Antibody substitutions against a bacterial DUF2958 protein

The target is a bacterial DUF2958 domain-containing protein: MKLMTQEIRRLLPPLDSPAGQGGDAVAYAKYFTPDSSWSWWAVSFDGEDTFFGLVQGLETELGYFSLAELQSLRGPMGLAVERDLYWRPQPLREIAPDLFRRDPTERNPPGDHPARSPHVPNPT

The starting antibody Fv, numbered sequentially along each chain, is: VH: EVQLVESGGGLVQPGGSLRLSCAASGFLFYMLTMNWVRQAPGKGLEWVGQIGSETKGYTTHYAESVKGRFTISRDDSKNSLYLQMNSLKTEDTAVYYCARGGPASPSVSYWGQGTTVTVSS VL: DIVMTQTPLSLSVTPGQPASISCKSSQSLVAKYNRKFLNWVLQKPGQSPQRLIYEASFRSSGVPDRFSGSGSGTDFTLKISRVEAEDVGVYYCMQTLSSLTFGQGTKLEIK

Structure prediction before any mutation:
């Protein structure tokens, strides 16, 4: 199964373009292991090999992952990574709401999203 | 349930050797970079070295303080990480933690409980 | 080796008050695509270390949102908006750009 298509390549913005979006950043593709619980949601792509997005394995975290590594990866029963053909683009907050919860006392006019820039609450 | 359980610690004389083991369970061990980190009594954390996953070619890297004396290996079929320590010095006395990388970052995201190595006369 | 310098090395905080810890690196930890190879780790008394923050500002799963990380280049900050009794321990910054190196640690105590 093809993990990177021309349609997905066209949809994925450059790697650093979701800066400041945090949980509002959109995942345009989902990859998964059919024989385990690992999932990858791609938000952006460098045009070559590197995605930025959300990875669920043991824990769920934001970070970077490789197209070539996904293509070579085999699950515990030897199955290849698949692309979710029914994936509808949606914000990261819908996928992992707990990672994008705000501190109730937090007030931050710019850059309040954890996915990109430093975000420090200012006491008021 | 995710577990990293270190074993093989003990008392050893300077110049001696010791082999530490770390048994992993509750996750796909073969997919992750693995690390050794140590902490001398009353001191801070010190990275010892790492070994990459199969997709990263099992490459190893070591702190300068242990290079040439310590060897990291892994056996993915046994979900096990190893640290072979040779030519031990008193400054190698520490708690040794097995630690795994994150699914999407080069960070160290989960730590075992540690095993104690004491190097003294 | 990249040297990591933390300040302060110790701080005592009244519960409910904010706390701030600074970490400086001997060289930039920012790489291609604005990736920031700085992490924060907490070691509670008698426990193994646990990661709090990775990539300078991303909270690990299960870390309370009162913890936040910021910074770029060589200067990074961990903030706790309201310190709680369970936050007691030693905080380390850690770089992952070249090998791994830790700061000296900052001991946080409740007064």
């Amino acid at each position: 199964m093809k993990l990177m298509t021309q349609e997905i390549r066209r949809l994925l913005p450059p790697l650093d373009s979701p800066a400041g979006q945090g949980g509002d950043a959109v995942a345009y593709a989902k990859y998964f292991t059919p024989d385990s619980s690992w999932s990858w949601w791609a938000v952006s792509f460098d045009g070559e090999d590197t995605f930025f997005g959300l990875v669920q394995g043991l824990e769920t975290e934001l970070g970077y992952f490789s197209l070539a590594e996904l293509q070579s990866l085999r699950g515990p029963m030897g199955l290849a990574v698949e692309r979710d053909l029914y994936w509808r683009p949606q914000p990261l907050r819908e996928i992992a709401p707990d990672l994008f919860r705000r501190d109730p006392t937090e007030r931050n006019p710019p850059g309040d999203h954890p996915a990109r820039s430093p975000h420090v609450p200012n006491p008021t | 349930e995710v577990q990293l359980v270190e074993s093989g610690g003990g008392l050893v004389q300077p110049g001696g050797s010791l082999r530490l083991s770390c048994a992993a369970s509750g996750f796909l061990f073969y997919m992750l970079t693995m690390n050794w980190v140590r902490q001398a009594p009353g001191k801070g954390l010190e990275w010892v070295g790492q070994i990459g996953s199969e997709t990263k070619g099992y490459t190893t890297h070591y702190a300068e303080s242990v290079k040439g004396r310590f060897t990291i290996s892994r056996d993915d079929s046994k979900n096990s990480l190893y640290l072979q320590m040779n030519s031990l010095k008193t400054e190698d006395t520490a708690v040794y933690y097995c630690a795994r990388g994150g699914p999407a970052s080069p960070s160290v995201s989960y730590w075992g409980q540690g095993t104690t190595v004491t190097v003294s006369s | 080796d990249i040297v990591m310098t933390q300040t302060p090395l110790s701080l005592s905080v009244t519960p409910g008050q904010p706390a701030s810890i600074s970490c400086k690196s001997s060289q930039s930890l920012v790489a291609k695509y604005n990736r920031k190879f700085l992490n924060w780790v907490l070691q509670k008394p008698g426990q193994s270390p646990q990661r709090l923050i990775y990539e300078a500002s991303f909270r690990s799963s299960g870390v309370p949102d009162r913890f936040s990380g910021s910074g770029s280049g060589t200067d990074f900050t961990l903030k706790i908006s309201r310190v709680e009794a369970e936050d007691v321990g030693v905080y380390y910054c850690m770089q992952t750009l070249s090998s791994l190196t830790f700061g000296q640690g900052t001991k946080l105590e409740i007064k």

All structures and binding changes here are computed predictions, not laboratory measurements.

Candidate 1 is heavy P103L + light A56G. Heavy Pro103 in CDR-H3 rests against target Trp38, Glu59 and Glu61, while light Ala56 has no stable contact. Predicted affinity is about unchanged, so the start remains the baseline. Leucine keeps those partners and adds a backbone hydrogen bond to Glu61, but the binder shifts and loses packing on target Leu58, possibly cancelling the gain.

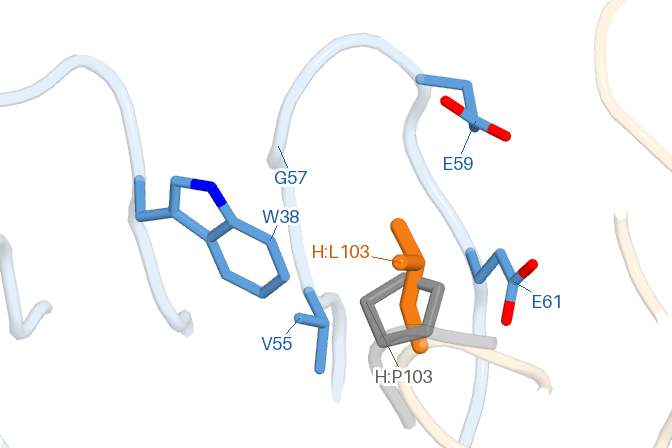
Heavy P103L, with the old side chain gray, the new one orange, and target residues including Trp38, Glu59 and Glu61 blue. Only one of the repeated predictions is pictured each time, with dashes for its possible hydrogen bonds; the text counts only contacts that most of the models share.

Candidate 2 is heavy T55L + A104L. Heavy Thr55 grazes target Glu69 and Ser72; heavy Ala104 nestles against target Val55, Glu61 and Gly63 and shares a backbone hydrogen bond with Tyr64. The pair scores far below the baseline. No reliable complex is predicted, though leucine may be too bulky for alanine's snug site.

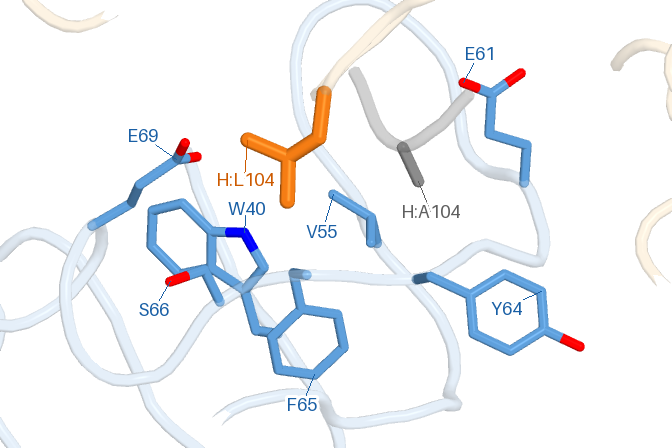
Heavy A104L near target Val55, Glu61 and Tyr64.

Candidate 3 combines heavy G26R + light F58G. Heavy Gly26 just reaches target Leu58, and light Phe58 in CDR-L2 lies against target Phe52, Leu62 and Ala115. Predicted affinity falls. Arginine packs against Leu58, but glycine leaves the hydrophobic patch uncovered, which probably costs more.

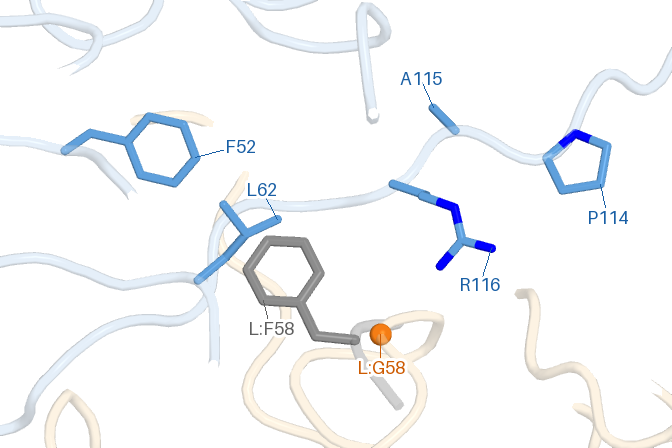
Light F58G near target Phe52, Leu62 and Ala115.

Candidate 4 is heavy T55L alone, replacing the CDR-H2 threonine that skims target Glu69 and Ser72. It is computed to be favorable and becomes the baseline. Leucine reaches target Leu73, a plausible hydrophobic gain, and in the shifted pose light Asp65 forms a salt bridge with target Arg101. This points to heavy A104L as the problem in candidate 2.

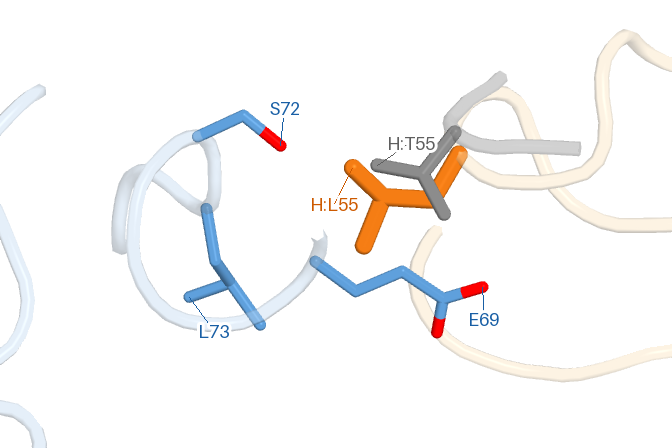
Heavy T55L beside target Glu69, Ser72 and Leu73.

Candidate 5, heavy E54K + V108L, changes CDR-H2 and CDR-H3 residues with no lasting target contact. Predicted affinity rises, and both substitutions are kept. Neither new residue engages the target. Heavy Pro103 trades target Glu59 for Val55, but the contacts do not explain the gain.

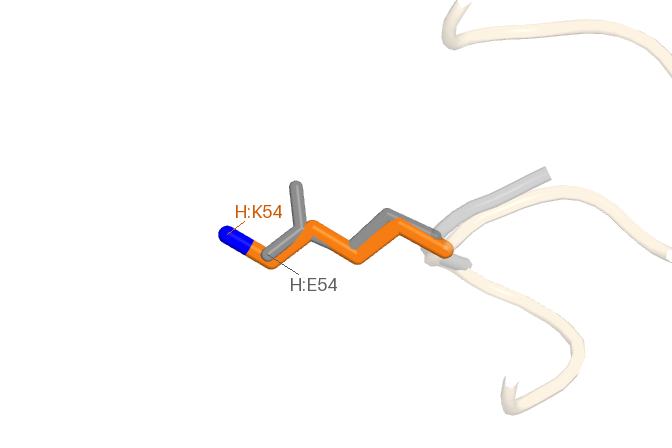
Heavy E54K, with no target residue close enough to draw.

Candidate 6 is heavy Y30G + light R35A. Heavy Tyr30 hydrogen bonds to the backbone of target Arg74, and light Arg35 leans on target Tyr64. Predicted affinity decreases sharply. The binder has no dependable placement, perhaps because neither small replacement can reach the old partner; the two effects cannot be separated.

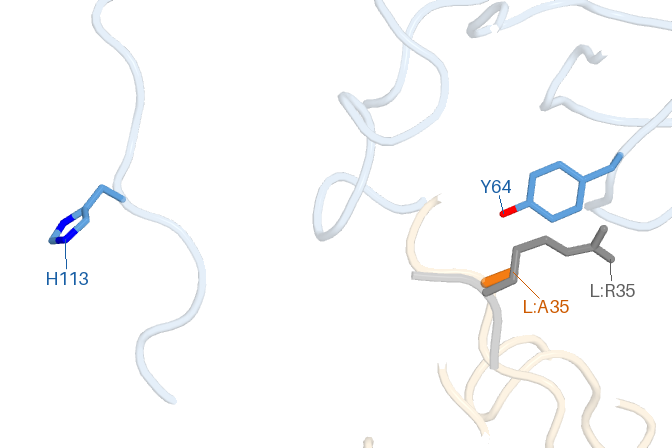
Light R35A near target Tyr64 and His113.

Candidate 7 pairs heavy L28F + light S57K. Heavy Leu28 in CDR-H1 touches target Trp38 and Pro76, while light Ser57 has no regular partner. It scores below the baseline. Phenylalanine keeps both contacts and lysine adds none, but the light chain loses contacts with target Arg101, Arg102 and Glu106, so the cost may lie in the altered pose.

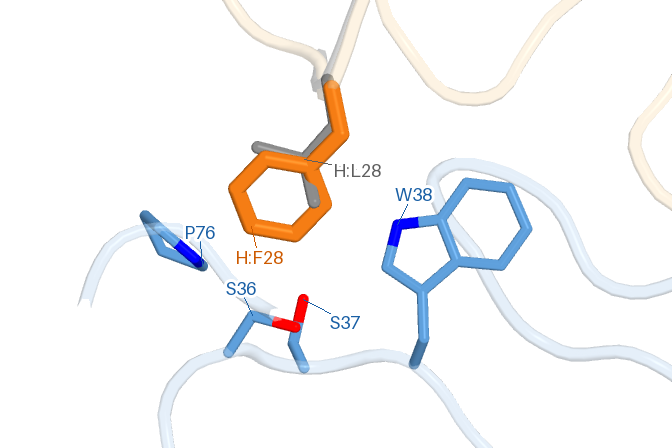
Heavy L28F beside target Trp38 and Pro76.

Candidate 8, heavy Y30E + A104M, replaces the tyrosine bonded to target Arg74 and the alanine against target Val55 and Gly63. It is computed to be strongly unfavorable. No trustworthy pose emerges. Crowding by methionine would fit the earlier leucine result, though losing tyrosine may also matter.

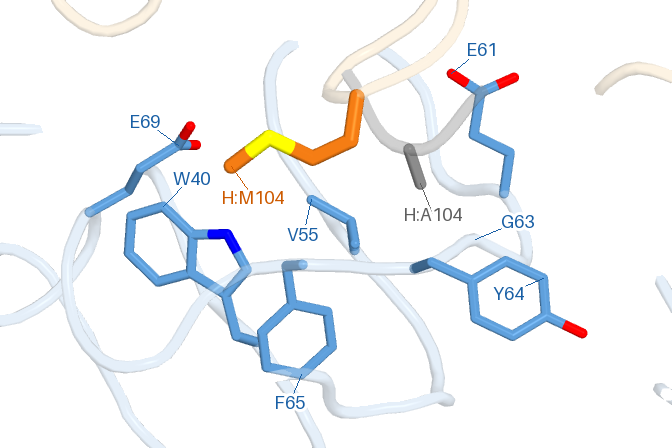
Heavy A104M near target Val55, Gly63 and Tyr64.

Candidate 9 is light K36T + F58W. Light Lys36 makes no persistent contact, and light Phe58 covers target Phe52 and Leu62. It scores level with the baseline and is not kept. Threonine stays out of contact, while tryptophan holds both partners and adds target Tyr64, suggesting that another large aromatic can do the same job.

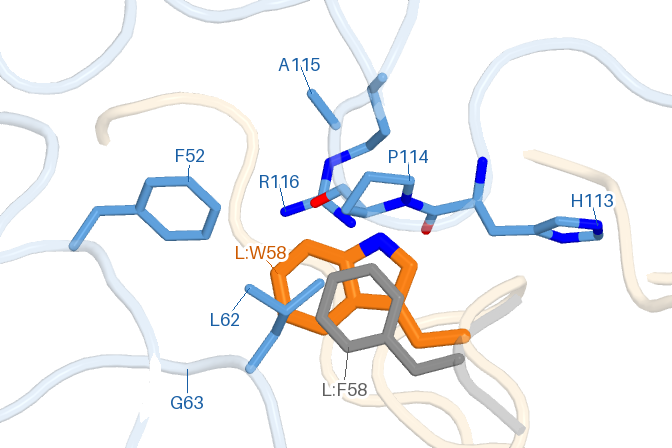
Light F58W beside target Phe52 and Leu62.

Candidate 10 is heavy P103S + light L100Y. Heavy Pro103 now touches target Trp38, Val55 and Glu61; light Leu100 in CDR-L3 has no stable contact. Predicted affinity increases, making this the baseline. Serine stays against Trp38 and hydrogen bonds to Glu61 through both its hydroxyl and its backbone, donors that proline lacks. That is the likelier explanation, since the tyrosine gains no contact, but neither substitution is tested alone.

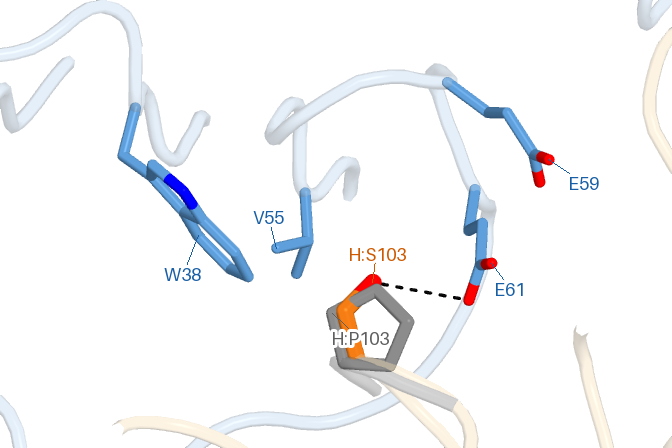
Heavy P103S beside target Trp38 and Glu61.

Candidate 11 brings heavy L55S + light E55M. Heavy Leu55 lies along target Glu69, Ser72 and Leu73, and light Glu55 meets target Tyr64. Predicted affinity falls. Methionine retains Tyr64, while serine hydrogen bonds to Glu69 but gives up Ser72 and Leu73. A polar bond seems a poor exchange for leucine's packing.

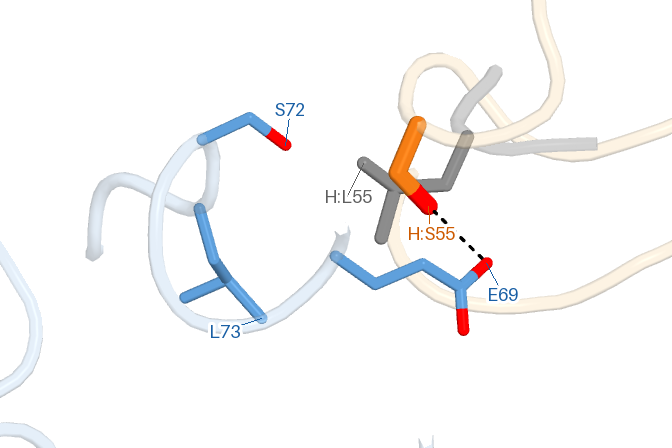
Heavy L55S near target Glu69, Ser72 and Leu73.

Candidate 12 is heavy A104T + light F58L. The alanine sits against target Val55 and Gly63, bonded to the Tyr64 backbone; the phenylalanine now contacts target Leu62 and Ala115. The combination is computed to be unfavorable. Threonine keeps the packing but loses the backbone bond, and leucine holds only Leu62. Branching at heavy 104 and reduced coverage at light 58 could both contribute.

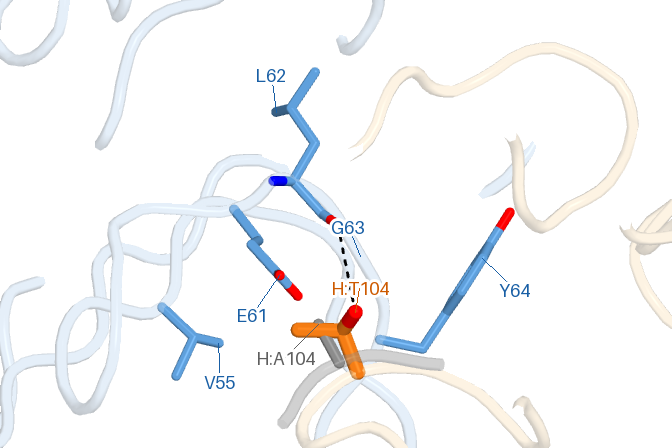
Heavy A104T near target Val55, Gly63 and Tyr64.

Candidate 13 is heavy K56M + light R59S. Heavy Lys56 forms a salt bridge with target Glu69, and light Arg59 hydrogen bonds to the backbone of target Arg101. It scores far below the baseline. Both interactions vanish, as do the bonds from light Arg82 to target Asp103 and Thr105. Methionine lacks the charge and serine the reach, which probably loosens two separate parts of the interface.

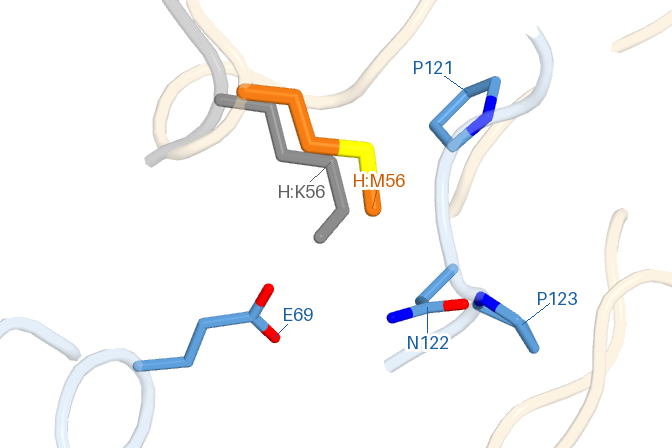
Heavy K56M near target Glu69 and Asn122.

Candidate 14, heavy A104R + light S57F, changes the alanine facing target Val55 and Gly63 and a serine that brushes target Pro118. Predicted affinity falls steeply. There is no reliable pose to inspect, but another large residue at heavy 104 again suggests too little room, with the phenylalanine's share unknown.

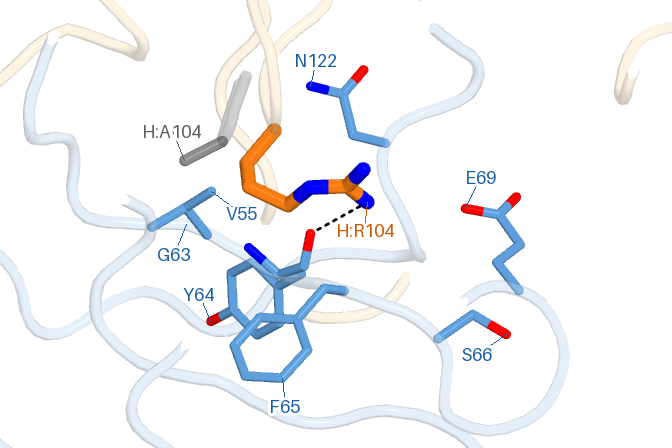
Heavy A104R near target Val55, Gly63 and Tyr64.

Candidate 15 is light S57T + F58K, at that same serine and the neighboring ring on target Leu62 and Ala115. It is computed to be highly unfavorable. Threonine has no firm contact, lysine only grazes target Leu99, and heavy Ala104 loses its bond to target Tyr64 as the binder moves. A charged side chain probably suits the hydrophobic patch poorly.

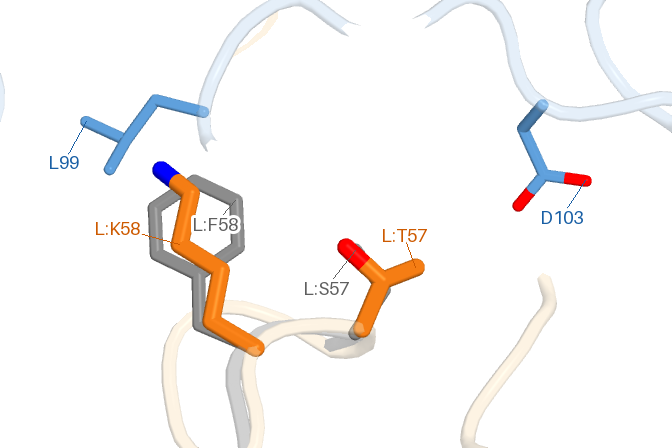
Light S57T + F58K near target Leu99 and Asp103, with the old binder laid onto the new pose.

Candidate 16 is light Y33R + F58H. Light Tyr33 in CDR-L1 rests on target Leu15 and Asp46, its backbone bonded to His113, while light Phe58 contacts target Leu62 and Ala115. Predicted affinity decreases greatly. Arginine keeps Leu15 and forms a salt bridge with Asp46 but loses the His113 bond, and histidine touches only Leu62. The smaller, more polar ring may be partly responsible, as may the lost side-chain bond from heavy Ser103 to target Glu61.

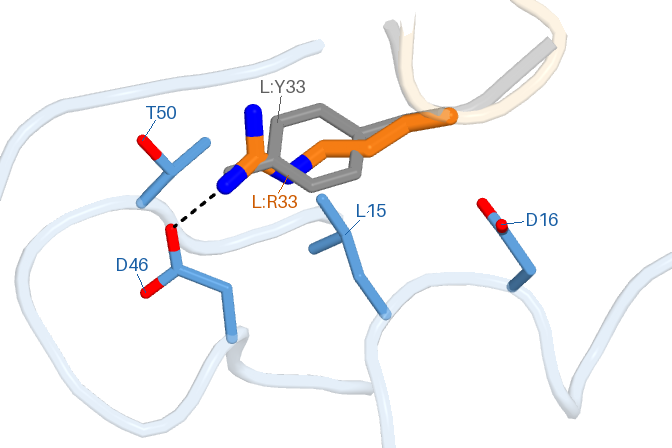
Light Y33R beside target Leu15, Asp16 and Asp46.

Candidate 17 is light A31I + N34G, both in CDR-L1. Light Ala31 has no consistent contact; light Asn34 touches target His113 and bonds to it through its own backbone. The pair scores above the baseline and is kept. Isoleucine finds no partner, and glycine only skims target Pro118, His119 and Val120. Glycine might let the loop settle differently, but the contacts offer no clear explanation.

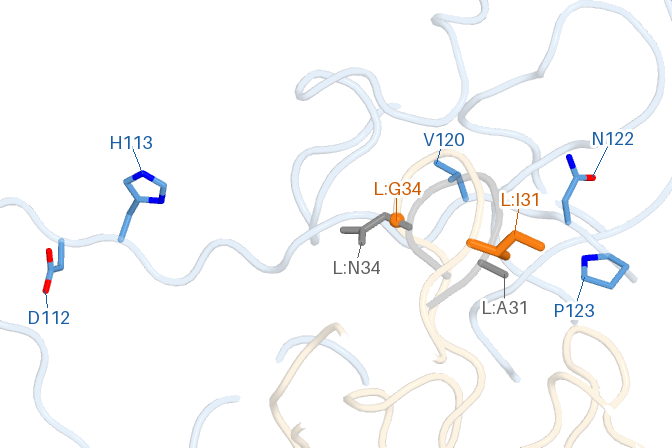
Light A31I + N34G near target His113 and Val120.

Candidate 17 is the best overall, with predicted affinity far above the start. It carries heavy E54K + T55L + P103S + V108L and light A31I + N34G + L100Y: VH: EVQLVESGGGLVQPGGSLRLSCAASGFLFYMLTMNWVRQAPGKGLEWVGQIGSKLKGYTTHYAESVKGRFTISRDDSKNSLYLQMNSLKTEDTAVYYCARGGSASPSLSYWGQGTTVTVSS VL: DIVMTQTPLSLSVTPGQPASISCKSSQSLVIKYGRKFLNWVLQKPGQSPQRLIYEASFRSSGVPDRFSGSGSGTDFTLKISRVEAEDVGVYYCMQTLSSYTFGQGTKLEIK

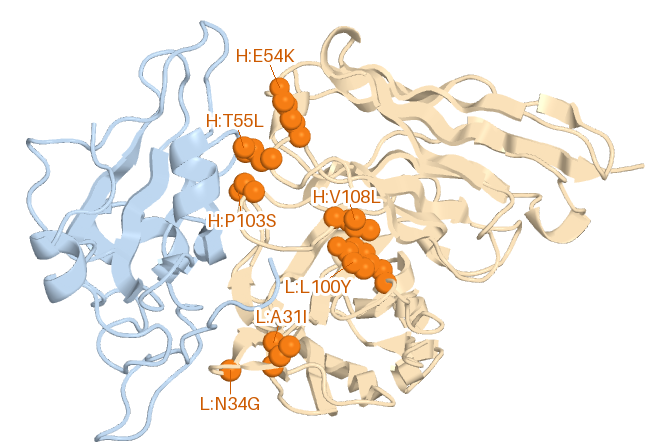
The final complex, with the target pale blue, the binder pale orange, and side chains that differ from the start as orange spheres.

For this target, the predictions favor a CDR-H3 that fits closely against the strand from Glu61 to Tyr64, with a small hydrogen bond donor at heavy 103 and alanine at heavy 104. They also favor hydrophobic cover nearby: leucine at heavy 55 for target Leu73, the only substitution tested alone, and phenylalanine or tryptophan at light 58 for target Phe52 and Leu62. Heavy Met31, never varied, covers target Trp38 and Trp40.

Around that core, the favored designs keep heavy Lys56 on target Glu69, heavy Tyr30 on target Arg74, light Arg35 on target Tyr64 and light Arg59 on target Arg101, while light framework Arg51 and Arg82 pair with acidic target residues. On the evidence of paired substitutions, the things to avoid are bulk or branching at heavy 104, small, polar or charged residues at light 58, and replacements that remove the reach or charge of those outer contacts.